User: The target is the NIF system FeS cluster assembly NifU N-terminal domain-containing protein from the Bacteroidota/Chlorobiota group.

Target sequence: MDETLFNDLNQMKQTEEDILRNIGYSDKALSMLAKHLNFGEMDNPDITLKYQSSCSDVLILYLKYDKERILDAKYEYIGCIGLEAAASALTEMIKGKTLQDALKINFQDVLSFLEGIPQSKYECIHLALTTLKEGIKIYENK

Starting minibinder: GIPPEVERIMKKYGIEYEEDPDGDPNEPPPYDPEAYLKMTVFERYILEEWWEEVVARRRERRARR

Structure prediction before any mutation:
């Protein structure tokens, strides 16, 4: 009786996580999503980068920058959990980098860091990278 | 109608929504960002799948006019 109830409860939780894994979210991506890694507005950011896609998704990146390296990164967004995962990954990956090194991050780097997200959400990785790269270009041309 | 899973999530987080088949397909989903962030990843996935269906039906309906 106790073992049967325990198995039923585990199957319910496992079923939800299995659904998310089956559609393509890695355990790493799900962990980042559960804790909203790097989400939120930054007090007194040195660089703010914003991009709005044609489908109304929005990503805002906040960078703390000491004129040599990115010391901290946060984001806010309007969009889906795929965009949140991509932004969480990208903001984590750019911490400690120069702007030039951050510009070298490509799609495969982000997908590998995430350890996978659904293919239908790959456009979210592209949106995150576009936000970063176009924003840095604009910042450096001021 | 609103699927029972979606209705349960909306009630859990105090979200009010009335069906509007003729609504704007570009309307943002009916849950505010703060409530959305308190949801589990699975709850967010369920709401996102539902809202995509709402948007798709609204676009189909407008294309027939």

Nothing here is measured in the lab, and all structures and changes in binding are computed predictions.

What does R44D/E48L do to the binder?

Advisor: This pair is predicted to impair binding severely. Both positions lie in the binder's third helix. R44 hydrogen-bonds to the backbone of target L33, rests against I81 and forms a salt bridge with E84, while binder E48 touches target C80 and I81 and hydrogen-bonds to the I81 backbone. After the swaps, no reliable complex emerges. An aspartate near target E84 could replace attraction with repulsion, but the two effects cannot be separated.

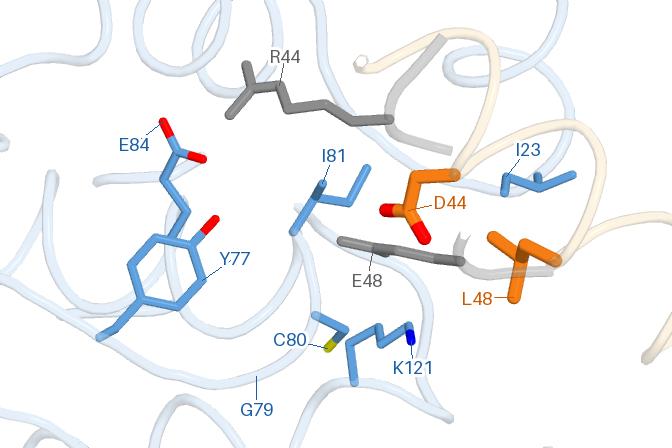
R44D/E48L is shown near target C80, I81 and E84, with old side chains in gray, new ones in orange and target residues in blue. The close-ups each come from a single predicted structure, whose polar contacts are dashed; the discussion ignores those that don't recur across predictions.

User: What about R44V alone?

Advisor: It is predicted to bind much worse than the starting design, with no dependable placement on the target. Valine is short and uncharged, so it can supply neither arginine's salt bridge to target E84 nor its side-chain hydrogen bonding. Changing this position alone is enough to unsettle the modelled complex.

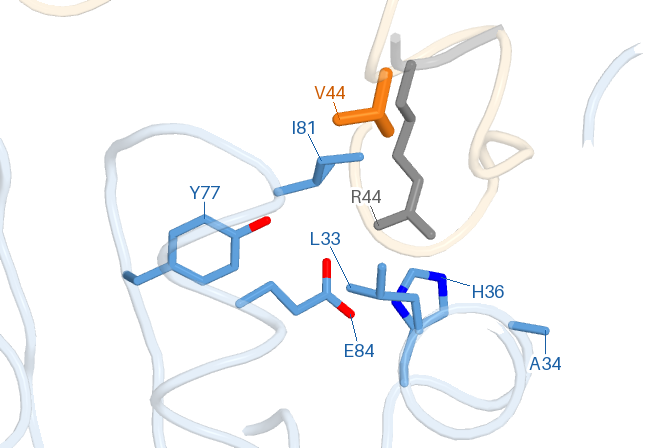
R44V is shown with target L33, I81 and E84.

User: How does L37N fare?

Advisor: The design is predicted to bind worse than the start. L37, in the binder's second helix, lies against target H36 and F39, and its backbone hydrogen-bonds to H36. Asparagine keeps that bond and the F39 contact but no longer packs against H36. The lost packing may contribute, though this does not establish a need for leucine.

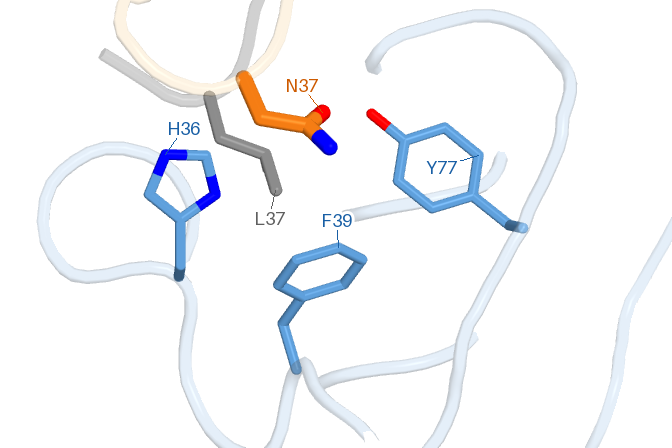
L37N is shown beside target H36 and F39.

User: And L37W/V41R?

Advisor: Together they are predicted to impair binding greatly compared with the start, and the binder's position becomes uncertain. Originally L37 meets target H36 and F39, while V41, in the binder's third helix, nestles among target L20, L33 and A34. A long, charged arginine plausibly suits that nonpolar patch poorly, but the bulky tryptophan could also be responsible.

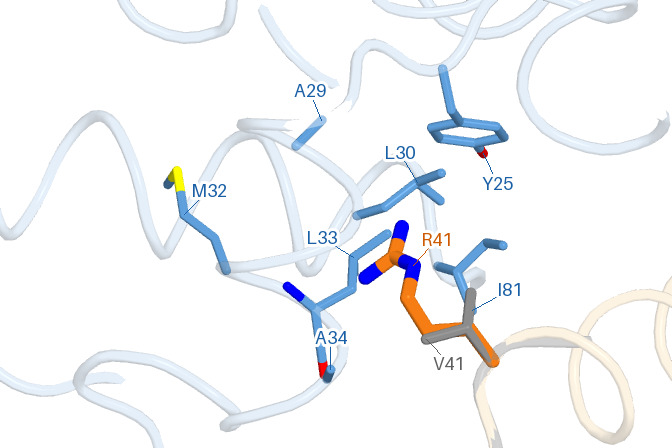
V41R is shown near target L30, L33 and A34, with the variant laid onto the earlier design's pose.

User: What happens with L37D?

Advisor: Much worse binding is predicted than for the starting design. Aspartate puts a short, charged side chain where leucine covers target H36 and F39. No trustworthy arrangement of the complex results, so there are no new contacts to explain the size of the drop.

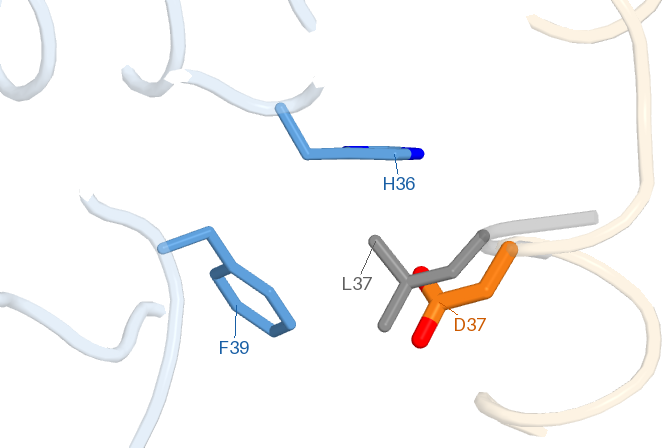
L37D is shown next to target H36 and F39.

User: What does R44S do?

Advisor: It too is predicted to bind far worse than the start, without a well-defined complex. Serine can form hydrogen bonds, but it has no positive charge for target E84 and probably cannot reach the L33 backbone as arginine does. Polarity alone appears insufficient.

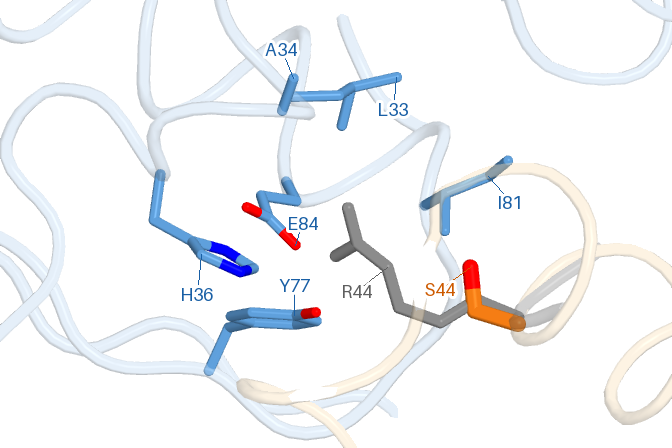
R44S is shown near target L33, I81 and E84, overlaid on the earlier design's pose.

User: And R44Y?

Advisor: Tyrosine is predicted to impair binding heavily relative to the start, again leaving the docking unresolved. It offers bulk and a hydroxyl group, yet cannot form a salt bridge with target E84. Every replacement at this position removes the positive charge, which suggests that arginine's charge, along with its reach to the target L33 backbone, is what matters.

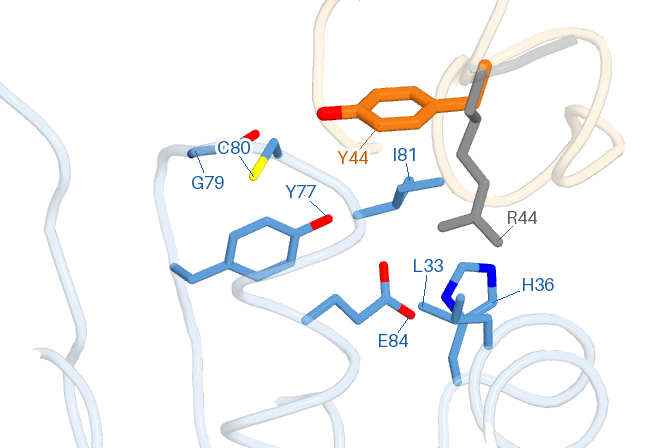
R44Y is shown among target L33, Y77, I81 and E84, superimposed on the earlier design's pose.

User: How about E48S?

Advisor: This swap is predicted to improve binding over the start, making it the best design so far. Serine keeps the contact with target C80 but gives up glutamate's packing and hydrogen bond with I81, and binder R44 also stops packing against I81. Elsewhere, binder P29 gains contact with target I78, binder E49 forms a salt bridge with target K121, and binder R59 hydrogen-bonds to the backbone of target S54. A small, neutral side chain may let the helix settle more favorably. E48S is carried forward.

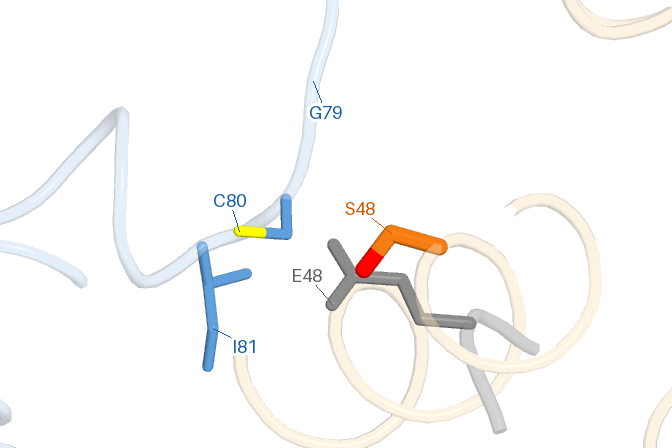
E48S is shown beside target G79, C80 and I81.

User: With that in place, what does F42K do?

Advisor: It is predicted to bind much worse than the best design so far. F42, in the binder's third helix, spreads its ring across E16, I19 and L20 of a target helix. With lysine, no credible complex forms. Although lysine could in principle pair with target E16, it is probably a poor substitute for a broad nonpolar surface against I19 and L20.

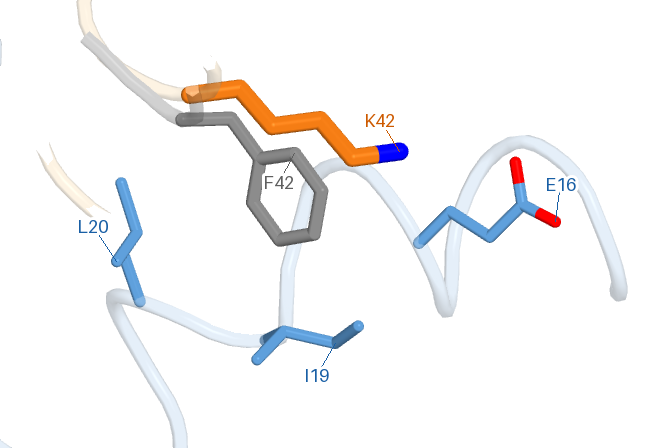
F42K is shown with target E16, I19 and L20.

User: And F42I?

Advisor: Isoleucine is predicted to impair binding relative to the E48S design, though less than lysine. It still touches target E16 and L20 but loses I19. Nonpolar character seems to preserve the fit, while the larger phenylalanine ring covers the patch more fully.

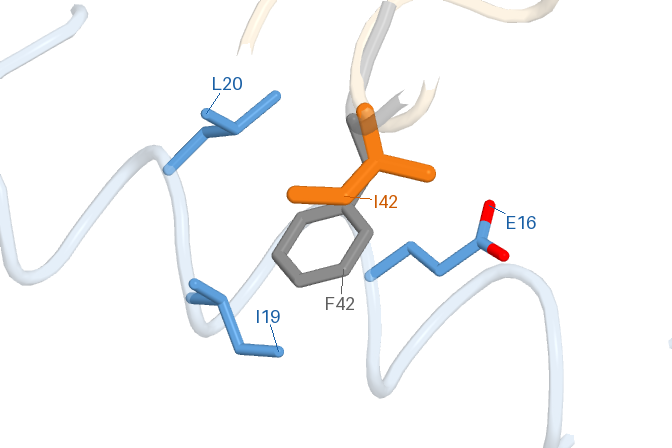
F42I is shown against target E16, I19 and L20.

User: What is the effect of Y45L?

Advisor: Binding is predicted to be worse than for the best design so far. In that design Y45, a helical turn beyond F42, contacts target L20, I23 and I81. Leucine retains L20 and I81 but falls short of I23, suggesting that the aromatic side chain's reach is useful.

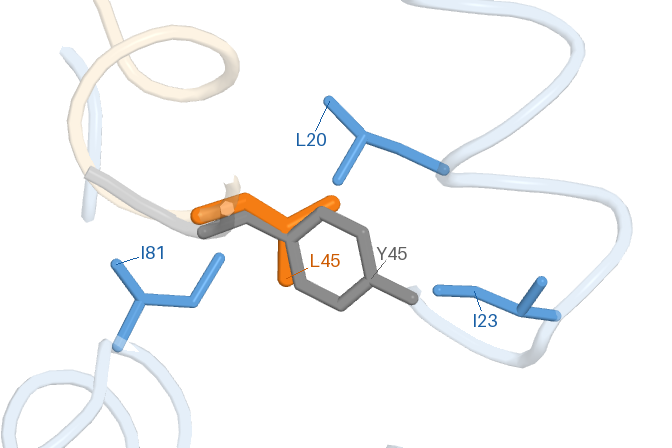
Y45L is shown with target L20, I23 and I81.

User: What about T40N?

Advisor: Predicted binding is essentially unchanged. T40 sits in the loop before the binder's third helix and has no consistent contact with the target, and asparagine only grazes target E16. Exchanging small polar residues at this edge seems to matter little, and T40 stays.

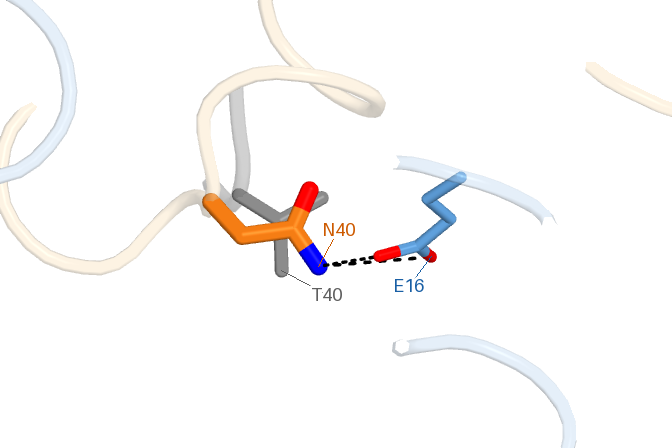
T40N is shown near target E16.

User: And N26S?

Advisor: It is predicted to bind about as well as the best design so far. N26, in a binder loop, hydrogen-bonds to target S56, whereas serine only brushes it. Binder R59 also loses a hydrogen bond to S56. These bonds appear dispensable, but the swap brings no gain and is not kept.

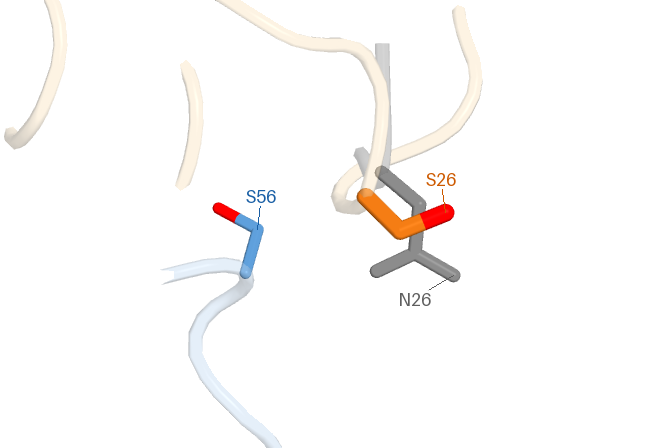
N26S is shown next to target S56.

User: How does Y45R do?

Advisor: A large loss of binding is predicted against the E48S design, and the binder no longer has a clear placement. Arginine has length, but it brings a charge to where tyrosine meets target L20, I23 and I81. Together with the milder leucine result, this points to a need for a large, mostly nonpolar side chain.

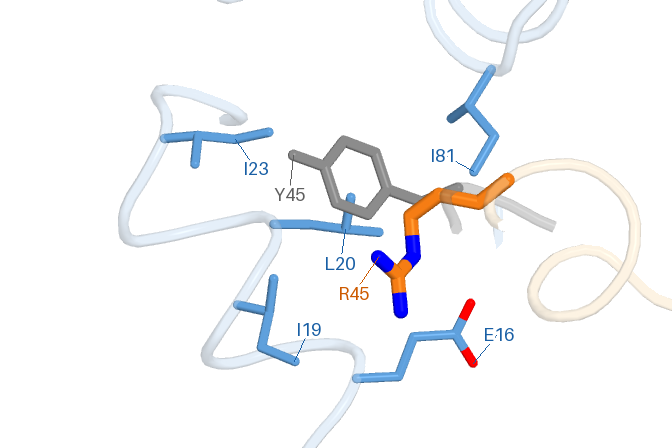
Y45R is shown near target L20, I23 and I81.

User: What does L37D do in the design carrying E48S?

Advisor: Here it is predicted to leave binding about the same. Like leucine, aspartate lies against target H36 and F39 and keeps the backbone hydrogen bond to H36. The same swap is very damaging in the starting design, so E48S may make the interface more tolerant, although the local contacts do not show how. L37 stays for this design.

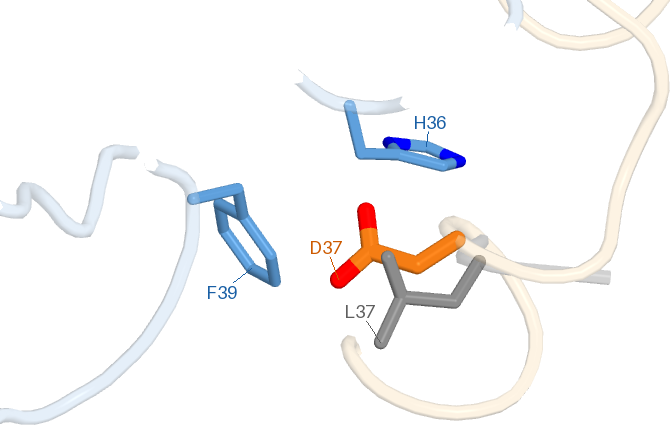
L37D is shown in the E48S design beside target H36 and F39.

User: What about the binder's Y36L?

Advisor: The swap is predicted to improve binding, so E48S/Y36L becomes the best design so far. Y36, in the binder's second helix, leans on target Y77. Leucine makes only light contact with target H36, F39 and Y77, while binder N26 gains a hydrogen bond to target Q52. The smaller side chain may fit more easily among these rings, but the contacts alone do not clearly explain the gain.

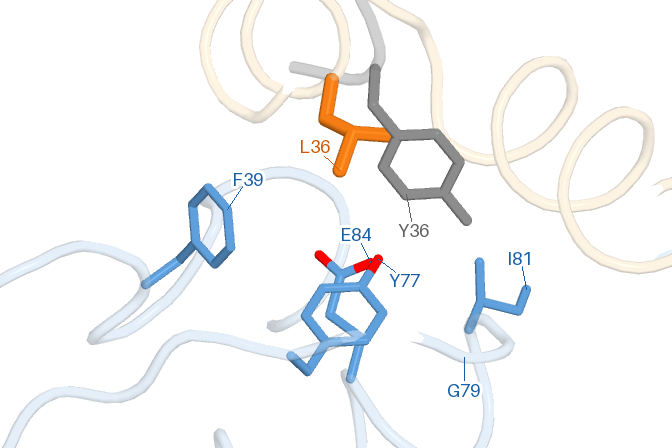
Binder Y36L is shown near target F39, Y77 and I81.

User: And P33V/L37K on the binder?

Advisor: This design is predicted to bind better than E48S/Y36L, and both swaps are kept. In the binder's second helix, P33 touches target F39, and valine keeps that contact while adding target E76. Lysine at 37 retains the backbone hydrogen bond to target H36 and the F39 contact, but loses leucine's packing against H36. Binder P25 and N26 lose hydrogen bonds to target S56, and N26 also loses its bond to target Q52. Valine's wider contact may help, as may a positive charge near acidic target residues, though no salt bridge appears for K37. Neither swap can be credited alone.

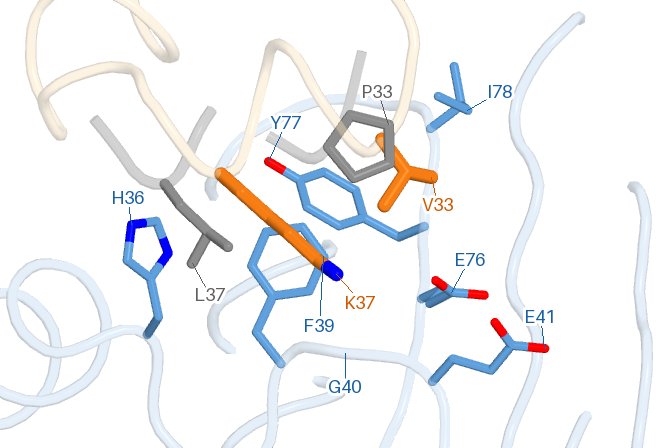
Binder P33V/L37K is shown with target H36, F39, E41 and E76.

User: Which design is best overall, and what does this target want from a binder?

Advisor: The best is P33V/Y36L/L37K/E48S, which has a confidently modelled interface and is predicted to bind far better than the start.

Final sequence: GIPPEVERIMKKYGIEYEEDPDGDPNEPPPYDVEALKKMTVFERYILSEWWEEVVARRRERRARR

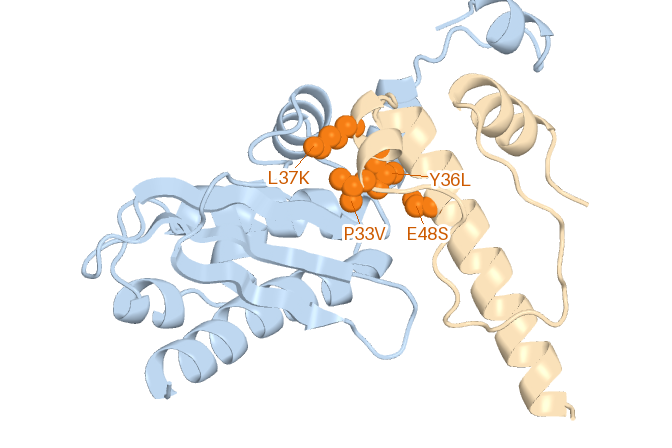
The whole final complex is shown with the target in pale blue, the binder in pale orange and the side chains that differ from the start as orange spheres.

The predictions favor an interface carried by the binder's third helix. Arginine at 44 links the target's L33 backbone and E84, and no replacement examined is tolerated. Aromatic side chains suit 42 and 45, with F42 covering target E16, I19 and L20, and Y45 covering target L20, I23 and I81. Binder V41 sits against target L33 and A34, though its role is never tested alone. Small, neutral serine is preferred to glutamate at 48, beside target C80. Farther along, binder E49 and E52 pair with target K121, and binder R59 touches target C55.

Around the target's F39 and Y77, the predictions favor leucine over tyrosine at binder position 36, and valine at 33 together with lysine at 37. Position 37 keeps its backbone hydrogen bond to target H36 with several side chains, and its tolerance depends on the rest of the binder. Loop positions 26 and 40 accept the small polar alternatives examined. The changes to avoid are removing R44, shrinking the aromatic residues at 42 and 45 and, above all at those two sites, placing a positive charge against the target's nonpolar patch.